Q: The target is a glycosyltransferase family 2 protein from Gammaproteobacteria.

Target sequence: MTEEVVTSSAQNHFARYSHIESELIIDGCQPNLLPDLSVMIPTFRRPHLLKEAIESVVNQTAHGINVEIVIVDNDAGKNSTELSTLIESFFPNNVRLFRNKENIGMFGNWNRCIELARAPKLTILNDDDLLHPDFIRSVYEPDMKGMRVVTHKTFSTLTDCIWSEVKYDIKFTPLSLADFFIGNPVLGCLGMVMNKRCALSIGGYNPELWPTADYDFTYRYFTKYGLYKTNSCLSAYRWAENESLKVETLAGFLENDYKFRIKLVAEIMGNRNRSLLLSWLCNALAVYSAFTYKTVNSNFDVENSLQRASIQTNGLLWLKNSIVRKVFGRIYPAFVGLIFNFNKGLQ

Starting minibinder: SSFLEEFLELAAEESPEERSMIFYEFFSVAAERFGEDDDDALLDFLESDSADSAREFEADHNESFGSDDPSYRLLRRVLERILRNFESR

A model of the two together, with the target as the first chain:
């Protein structure tokens, strides 16, 4: 009880679905298990993909790390013998199955995963993604509050997901505010290990910030506890026809990334030239993204989407040129890095 | 300070309209010289702190847009200020 959210109810996103129960359906964990890490797997009507996700956790090469696997089914009110049979087929692995009484959405279910984890550390693995066999051994750090994040690869089918050997001693580099201005440094929840108490203390994912609730949550976690990323590829994102390519989703990314950057610039104070350049970049990056989204989905309406988000496009429409836009995309991270260092010694 | 640091400081001093045009001219020149290739040569070149790098970028600008083309005079003005700053040190 005292370990739960310390924020006000307006900032406590776990409260949004607190009236909706998650029922324990199967408890296959050893009676006295004290898990070091909870692997939380939200699922919705995809038992064939879920099987592959669970197998990637069962096949981990970790030694001396007590792992529980917890599946949180968002398909409310359905008594699925197929799902129950699948989960039972993983015995005697430490596996639990919960079912939400109502569908609480993606980010609501990620918050439920945080709440239901018994270990002090957790990772959320979507039911269509995979972990490298050495993920847990490489990423788990019991004493660290900061979030550890890995690089991902994409795959279409299990046989397409061929893992490279990962060095025993990989490096995690701390991220900075500049890295968050450049863009969202994470892909949803994939490939990250967080401290449960830290995630609770910042109020969890905000579902009203769809589709960028991950960007917002990770930033809040970063500002308080830090975020550390490796270039080692230890996770895999399933590429398929998905929500991220729909016009509505792309428009949400455009608007929410812009709003996030504007808020970030308002929080970074001091140098006038820094503020002017970062404000210009907020608009330039939005225009850059809008034209990029047009190439991803030809139905994306650049002008309408920029206008509805109130993005200032004056003198920026040259980003329509694909060659110039690609060079801009290569250079702008260096711009951000330099601008964040403007007059650093004077503050 | 590098060529790129000087460029950004001077661009920040311009009016909002002129700043956007200076960036357009800059990225147009960079696109002509380096194209779509994904290598670090562009960043190594731009992060140099030698006057020769600023002269080379000005020369690339002139090749891309002509030395007499008034459409890109804002970038040329900024490049000339950069060169004066380096030479005065």
């Amino acid at each position: 009880m005292t370990e739960e959210v310390v924020t006000s109810s307006a900032q406590n996103h776990f409260a949004r679905y607190s009236h909706i129960e998650s029922e324990l359906i199967i408890d296959g964990c050893q009676p006295n298990l004290l898990p070091d890490l909870s692997v939380m797997i939200p699922t919705f009507r995809r038992p064939h993909l879920l099987k592959e996700a669970i197998e990637s956790v069962v096949n981990q090469t970790a030694h001396g790390i007590n792992v529980e696997i917890v599946i949180v089914d968002n398909d409310a009110g359905k008594n699925s013998t197929e799902l129950s049979t699948l989960i039972e087929s993983f015995f005697p692995n430490n596996v639990r199955l919960f079912r939400n009484k109502e569908n609480i959405g993606m980010f609501g279910n990620w918050n439920r995963c945080i709440e239901l984890a018994r270990a002090p550390k957790l990772t959320i693995l979507n039911d269509d993604d995979l972990l490298h066999p050495d993920f847990i051994r490489s990423v788990y750090e019991p004493d660290m509050k900061g979030m550890r994040v890995v690089t991902h690869k994409t795959f279409s089918t299990l046989t397409d997901c061929i893992w490279s050997e990962v060095k025993y001693d990989i490096k995690f580099t701390p991220l900075s505010l500049a890295d968050f201005f450049i863009g969202n440094p994470v892909l949803g929840c994939l490939g990250m290990v967080m401290n449960k108490r830290c995630a609770l203390s910042i109020g969890g994912y905000n579902p009203e910030l769809w589709p960028t609730a991950d960007y917002d949550f990770t930033y809040r976690y970063f500002t308080k506890y830090g975020l550390y990323k490796t270039n080692s590829c230890l996770s895999a994102y399933r590429w398929a026809e998905n929500e991220s390519l729909k016009v509505e989703t792309l428009a949400g990314f455009l608007e929410n990334d812009y709003k996030f950057r504007i808020k970030l610039v308002a929080e970074i104070m001091g140098n006038r030239n820094r503020s002017l350049l970062l404000s210009w970049l907020c608009n330039a990056l939005a225009v850059y993204s809008a034209f990029t989204y047009k190439t991803v989905n030809s139905n994306f309406d650049v002008e309408n989407s920029l206008q509805r988000a109130s993005i200032q496009t004056n003198g920026l429409l040259w980003l329509k040129n694909s060659i110039v836009r690609k060079v801009f995309g290569r250079i702008y991270p260096a711009f951000v890095g330099l601008i964040f260092n403007f007059n650093k010694g004077l503050q | 300070s590098s060529f790129l640091e000087e460029f950004l400081e001077l661009a920040a001093e311009e009016s909002p309209e002129e700043r956007s045009m200076i960036f357009y001219e800059f990225f147009s020149v960079a696109a002509e010289r380096f194209g779509e290739d994904d290598d670090d040569a562009l960043l190594d070149f731009l992060e140099s702190d030698s006057a020769d790098s600023a002269r080379e970028f000005e020369a690339d600008h002139n090749e891309s847009f002509g030395s007499d083309d008034p459409s890109y005079r804002l970038l040329r003005r900024v490049l000339e200020r950069i060169l004066r700053n380096f030479e005065s040190r």

A: All structures and binding effects discussed here come from computation, not from measurement.

Q: The first round makes Y24M and L42E in the binder. Tyr24 rests on the target's Trp318, and Leu42 on its Arg330 and Ile331. What happens?

A: Computed binding goes down sharply, and the binder has no reliable placement. A charge beside the target's Ile331 may be costly, but the replacements are not separated here. The start remains the parent sequence.

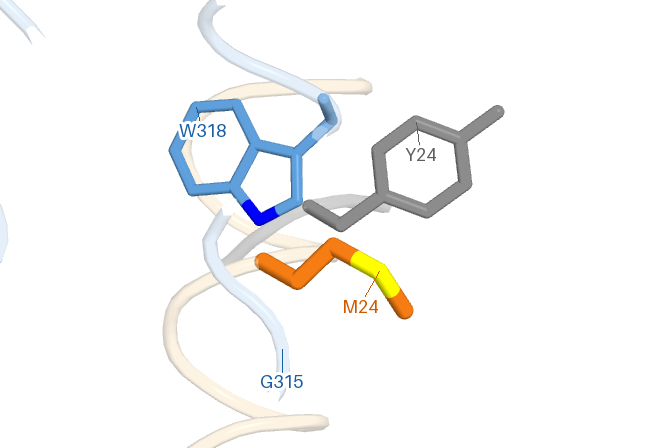
Y24M near Gly315 and Trp318, with the old side chain gray, the new one orange and target residues blue. In every panel, a dashed line is a polar contact in that particular model; the discussion ignores those that don't recur across predictions.

Q: What about F23W with F27Y? Phe23 contacts the target's Leu277, Trp280 and Phe335; Phe27 lies among its Trp318, Val327, Phe328, Ile331 and Phe335.

A: Predicted binding is far weaker, again without a trustworthy pose, so neither is kept. Both side chains grow, and either might crowd this nonpolar surface.

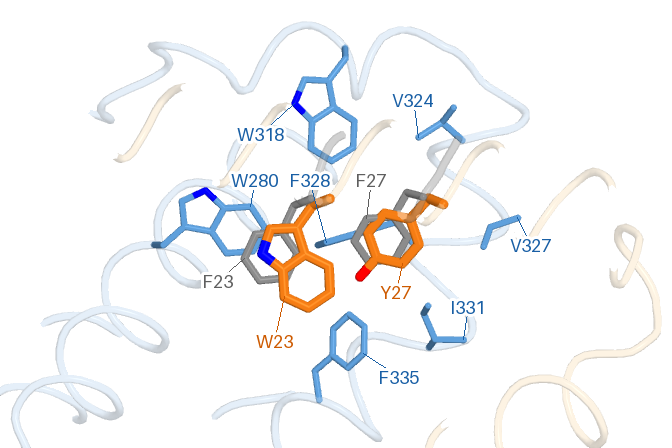
F27Y and F23W with the target's Trp280, Trp318, Phe328, Ile331 and Phe335.

Q: Next come A12M and F23M. Ala12 touches the target's Asn273 and Leu277, and Phe23 sits as before.

A: The pair is computed to be favorable and enters the parent sequence. Met12 keeps alanine's partners and reaches the target's Phe342, while Met23 holds Trp280 and Phe335 but leaves Leu277. The binder's Ser20 loses its hydrogen bond to Trp280. Flexible nonpolar chains may fit well here, though neither can be credited alone.

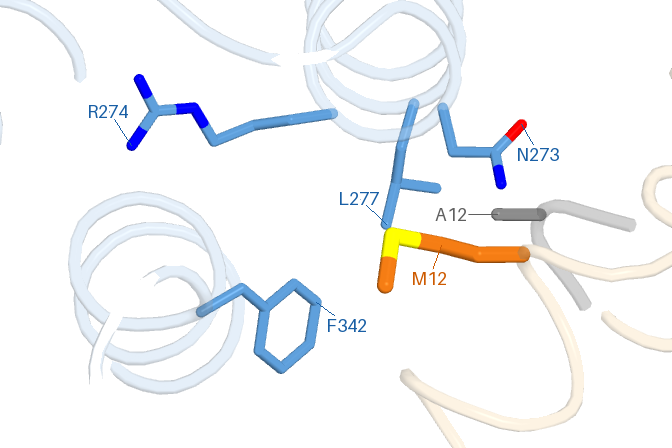
A12M with the target's Asn273, Arg274, Leu277 and Phe342.

Q: And E9M with D38E? Glu9 lies against the target's Phe342, and Asp38 grazes its Arg330.

A: They are expected to hurt and are dropped. The new residues keep the same partners, but the binder's Leu8 and Met12 both lose Phe342, and Leu8 also loses Leu338. Disturbed packing along the first helix may be the cost.

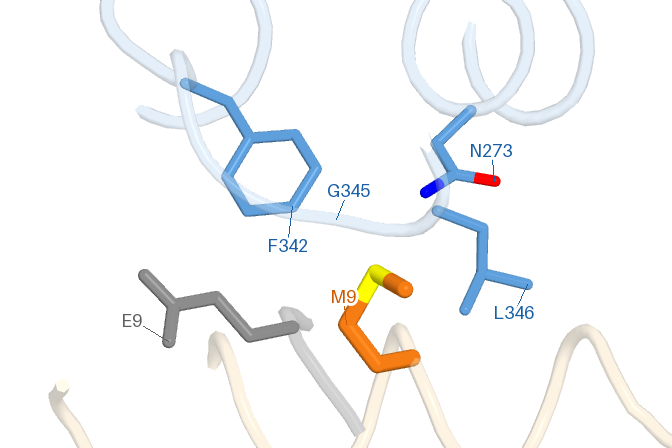
E9M with the target's Asn273, Phe342, Gly345 and Leu346.

Q: Y24F removes only the hydroxyl from the ring on the target's Trp318. How does it fare?

A: It is predicted to impair binding greatly, so tyrosine stays. Phe24 still meets Trp318, but the binder's Ala31 leaves the target's Ile323 and Val324, and Asp37 loses a backbone hydrogen bond to Arg330. Contacts also form elsewhere, so the size of the drop is poorly explained.

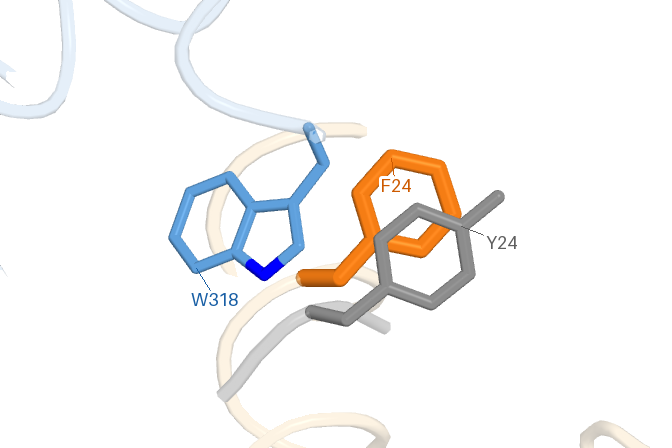
Y24F beside the target's Trp318.

Q: What of E5D and D37M? Glu5 leans on the target's Leu338, and Asp37 is the loop residue near its Arg330.

A: Computed binding falls steeply, no dependable pose emerges, and both are discarded. Aspartate is shorter and less suited to helices than glutamate, while methionine removes an acid near a positive target residue. Either could matter.

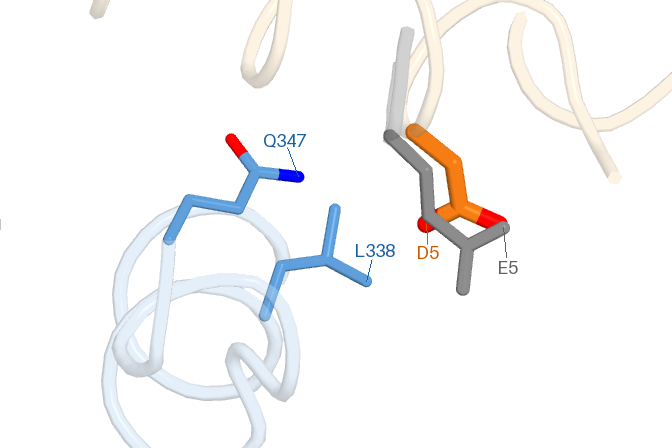
E5D with the target's Leu338 and Gln347.

Q: Now L4A and F27R. Leu4 covers the target's Ala334, Phe335 and Leu338; Phe27 meets its Trp318, Phe328, Ile331 and Phe335.

A: This is computed to be strongly unfavorable, with the binder's position uncertain, and the parent sequence stands. Burying a long, charged arginine among nonpolar groups is a plausible cause, though it is not tested alone.

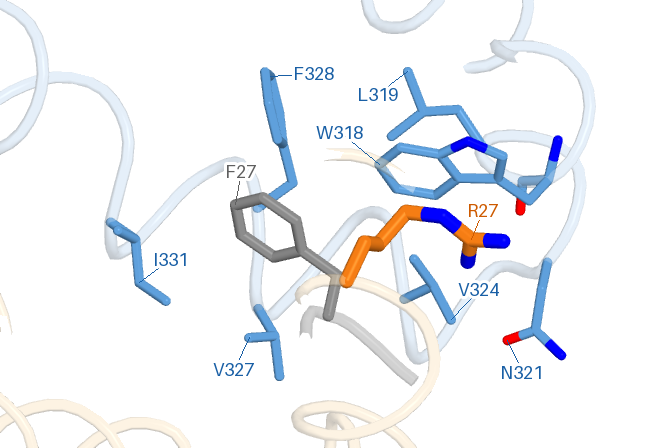
F27R, drawn on the parent's pose, with the target's Trp318, Val324, Val327, Phe328 and Ile331.

Q: Arg19 only brushes the target's Leu276 and Leu277. What does R19I do?

A: Predicted binding is stronger, and Ile19 is carried forward. It settles against the target's Leu277 and Trp280, while the binder's Pro16 gains Leu276 and Ser20 recovers its hydrogen bond to Trp280. A compact hydrophobic side chain probably suits this greasy patch better than a charged one.

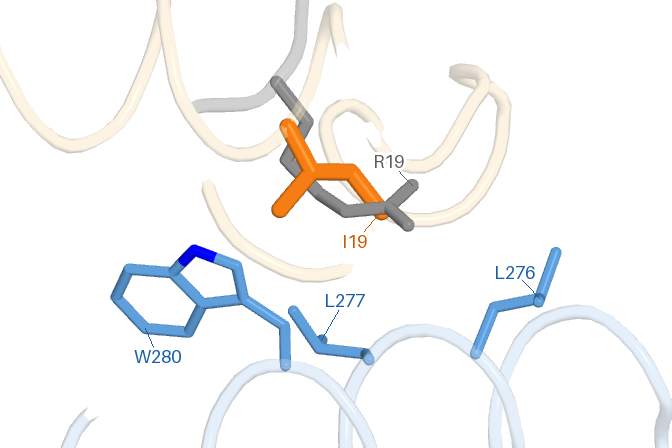
R19I with the target's Leu276, Leu277 and Trp280.

Q: How about L8T, S20N and E25A? Leu8 touches the target's Phe335, Leu338 and Phe342, Ser20 bonds to its Trp280, and Glu25 has no lasting partner.

A: Computed binding goes up, and all three join the parent sequence. Thr8 keeps leucine's partners, and Ala25 stays off the target. Asn20 hydrogen-bonds to the target's Trp280 and Gly315 backbone, packing against both. Its amide may be bridging them, although its share of the gain is unknown.

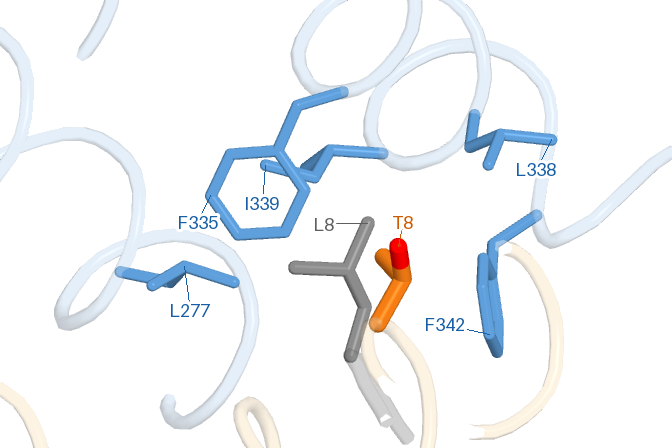
L8T with the target's Leu277, Phe335, Leu338, Ile339 and Phe342.

Q: Then come E13K, F26L and D39W. Glu13 skims the target's Asn273, Phe26 contacts its Ile331, and Asp39 forms a salt bridge with its Arg330.

A: The set is expected to hurt badly and is left behind. Lys13 still only skims Asn273, and Leu26 loses steady contact. Trp39 spreads over the target's Lys326, Val327 and Arg330 but cannot form the salt bridge, and the binder's Leu42 leaves Arg330. These losses may outweigh the added packing.

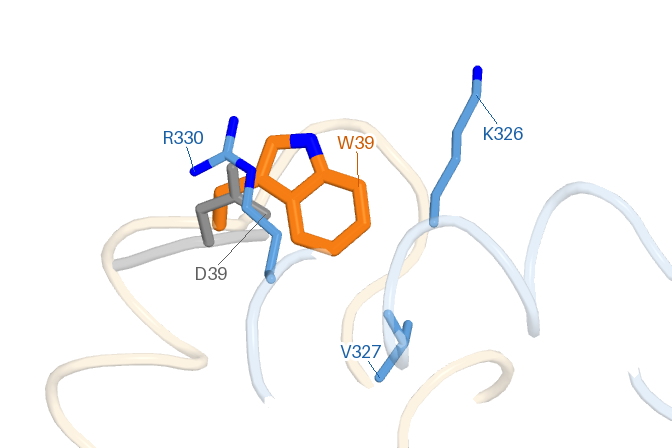
D39W with the target's Lys326, Val327 and Arg330.

Q: What about L4K, I19A and M23F? On the target, Leu4 touches Ala334 and Leu338; Ile19 touches Leu276, Leu277 and Trp280; and Met23 touches Trp280 and Phe335.

A: Predicted binding is weaker, so none is kept. Lys4 retains only Leu338, Ala19 scarcely reaches Leu277, and Phe23 adds Leu277. The binder's Asp39 also loses its salt bridge. Given the gain from R19I, stripping position 19 is a likely contributor.

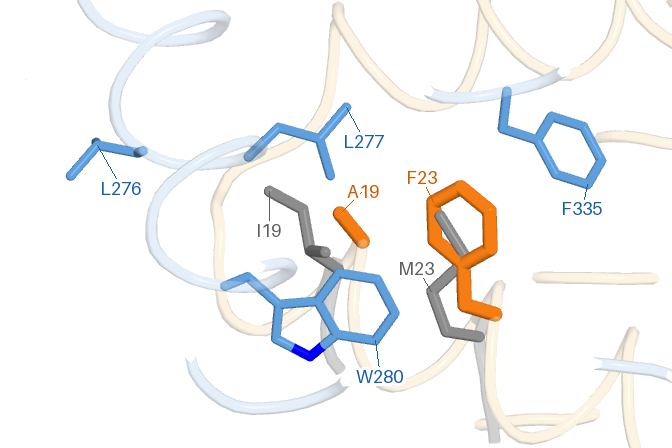
M23F and I19A with the target's Leu276, Leu277, Trp280 and Phe335.

Q: F27T replaces the ring lying on the target's Trp318, Val327, Phe328 and Ile331. What follows?

A: Computed binding is about unchanged, and the parent sequence keeps Phe27. Thr27 trades Ile331 for Val324 and retains the rest. The binder's Met23 and Asn20 now reach Trp318, and Phe7 reaches Phe335, perhaps compensating for the missing ring.

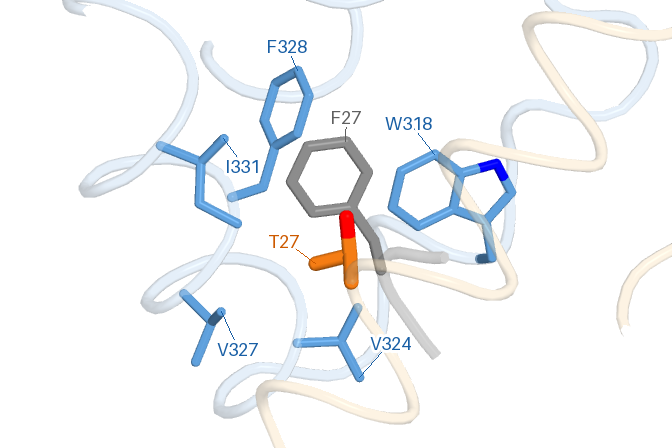
F27T with the target's Trp318, Val324, Val327, Phe328 and Ile331.

Q: And F27T together with Y24F, where Tyr24 still rests on the target's Trp318?

A: Predicted binding holds level, and neither is adopted. Phe24 stays on Trp318, and the contacts shift as with F27T alone. The earlier penalty for Y24F therefore seems to depend on the surrounding sequence.

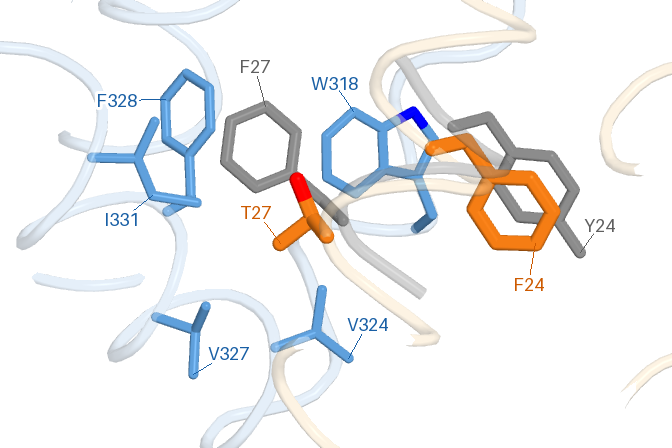
F27T and Y24F with the target's Trp318, Val324, Val327, Phe328 and Ile331.

Q: Consider L4A, M23F and Y24M. Leu4 meets the target's Ala334 and Leu338, Met23 its Trp280 and Phe335, and Tyr24 its Trp318.

A: The combination is computed to be roughly neutral and is not retained. Ala4 makes only glancing contact, Phe23 adds Leu277, and Met24 keeps Trp318. The binder's Phe7 and Phe26 gain Phe335, possibly offsetting the lost leucine. This casts more suspicion on L42E and F27R in the earlier pairs, though the parent sequence has since changed.

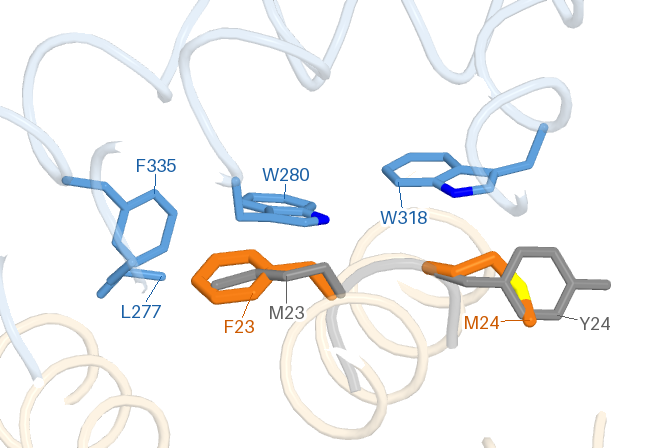
M23F and Y24M with the target's Leu277, Trp280, Trp318 and Phe335.

Q: What do E9Q, A11L and Y24F do? Glu9 touches the target's Phe342, Ala11 just reaches its Leu277, and Tyr24 lies on its Trp318.

A: Computed binding hardly moves, so the parent sequence stays. Gln9 lets go of Phe342, Leu11 packs against Leu277 and Phe335, and Phe24 keeps Trp318. Gains and losses may cancel.

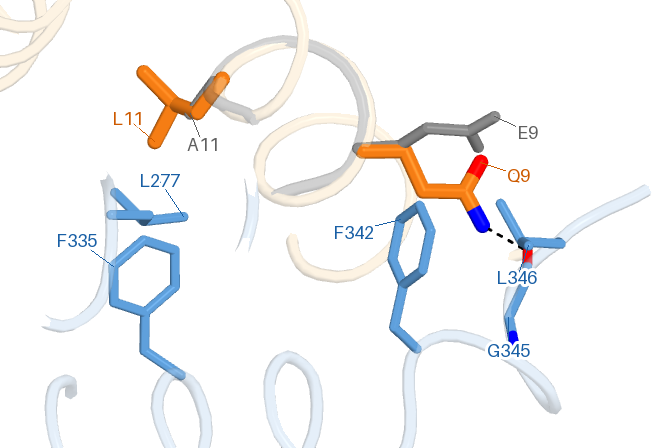
E9Q and A11L with the target's Leu277, Phe335, Phe342, Gly345 and Leu346.

Q: Which design comes out best overall?

A: The one carrying L8T, A12M, R19I, S20N, F23M and E25A. Its predicted binding is far stronger than the start's, and its interface is modelled with confidence.

Final sequence: SSFLEEFTELAMEESPEEINMIMYAFFSVAAERFGEDDDDALLDFLESDSADSAREFEADHNESFGSDDPSYRLLRRVLERILRNFESR

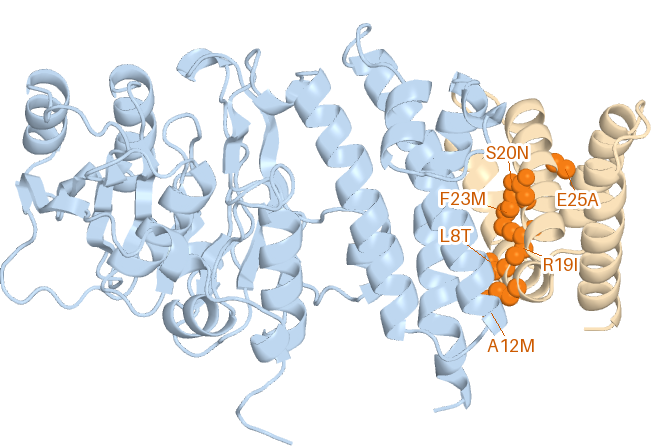
The final complex, with the target pale blue, the binder pale orange and side chains that differ from the start as orange spheres.

Q: What does this target want from a binder?

A: The predictions favor nonpolar coverage of its helices, with polar contacts alongside. The clearest single gain is binder Ile19, against the target's Leu276, Leu277 and Trp280. Favored within groups are Met12 reaching Phe342, Met23 on Trp280 and Phe335, Thr8 near Leu338, and Asn20 bonding to Trp280 and Gly315.

Around the target's Trp318 and Phe328 there is some latitude. Binder position 27 accepts phenylalanine or threonine, and position 24 accepts tyrosine or, in some backgrounds, phenylalanine or methionine. The best design also keeps Phe26 and Leu42 on the target's Ile331, with acidic Asp37 and Asp39 facing Lys326 and Arg330.

The predictions disfavor combinations that put charge at binder positions 27 or 42, enlarge the rings at 23 and 27, shrink Ile19, or remove those acids, though none of these changes is tested alone.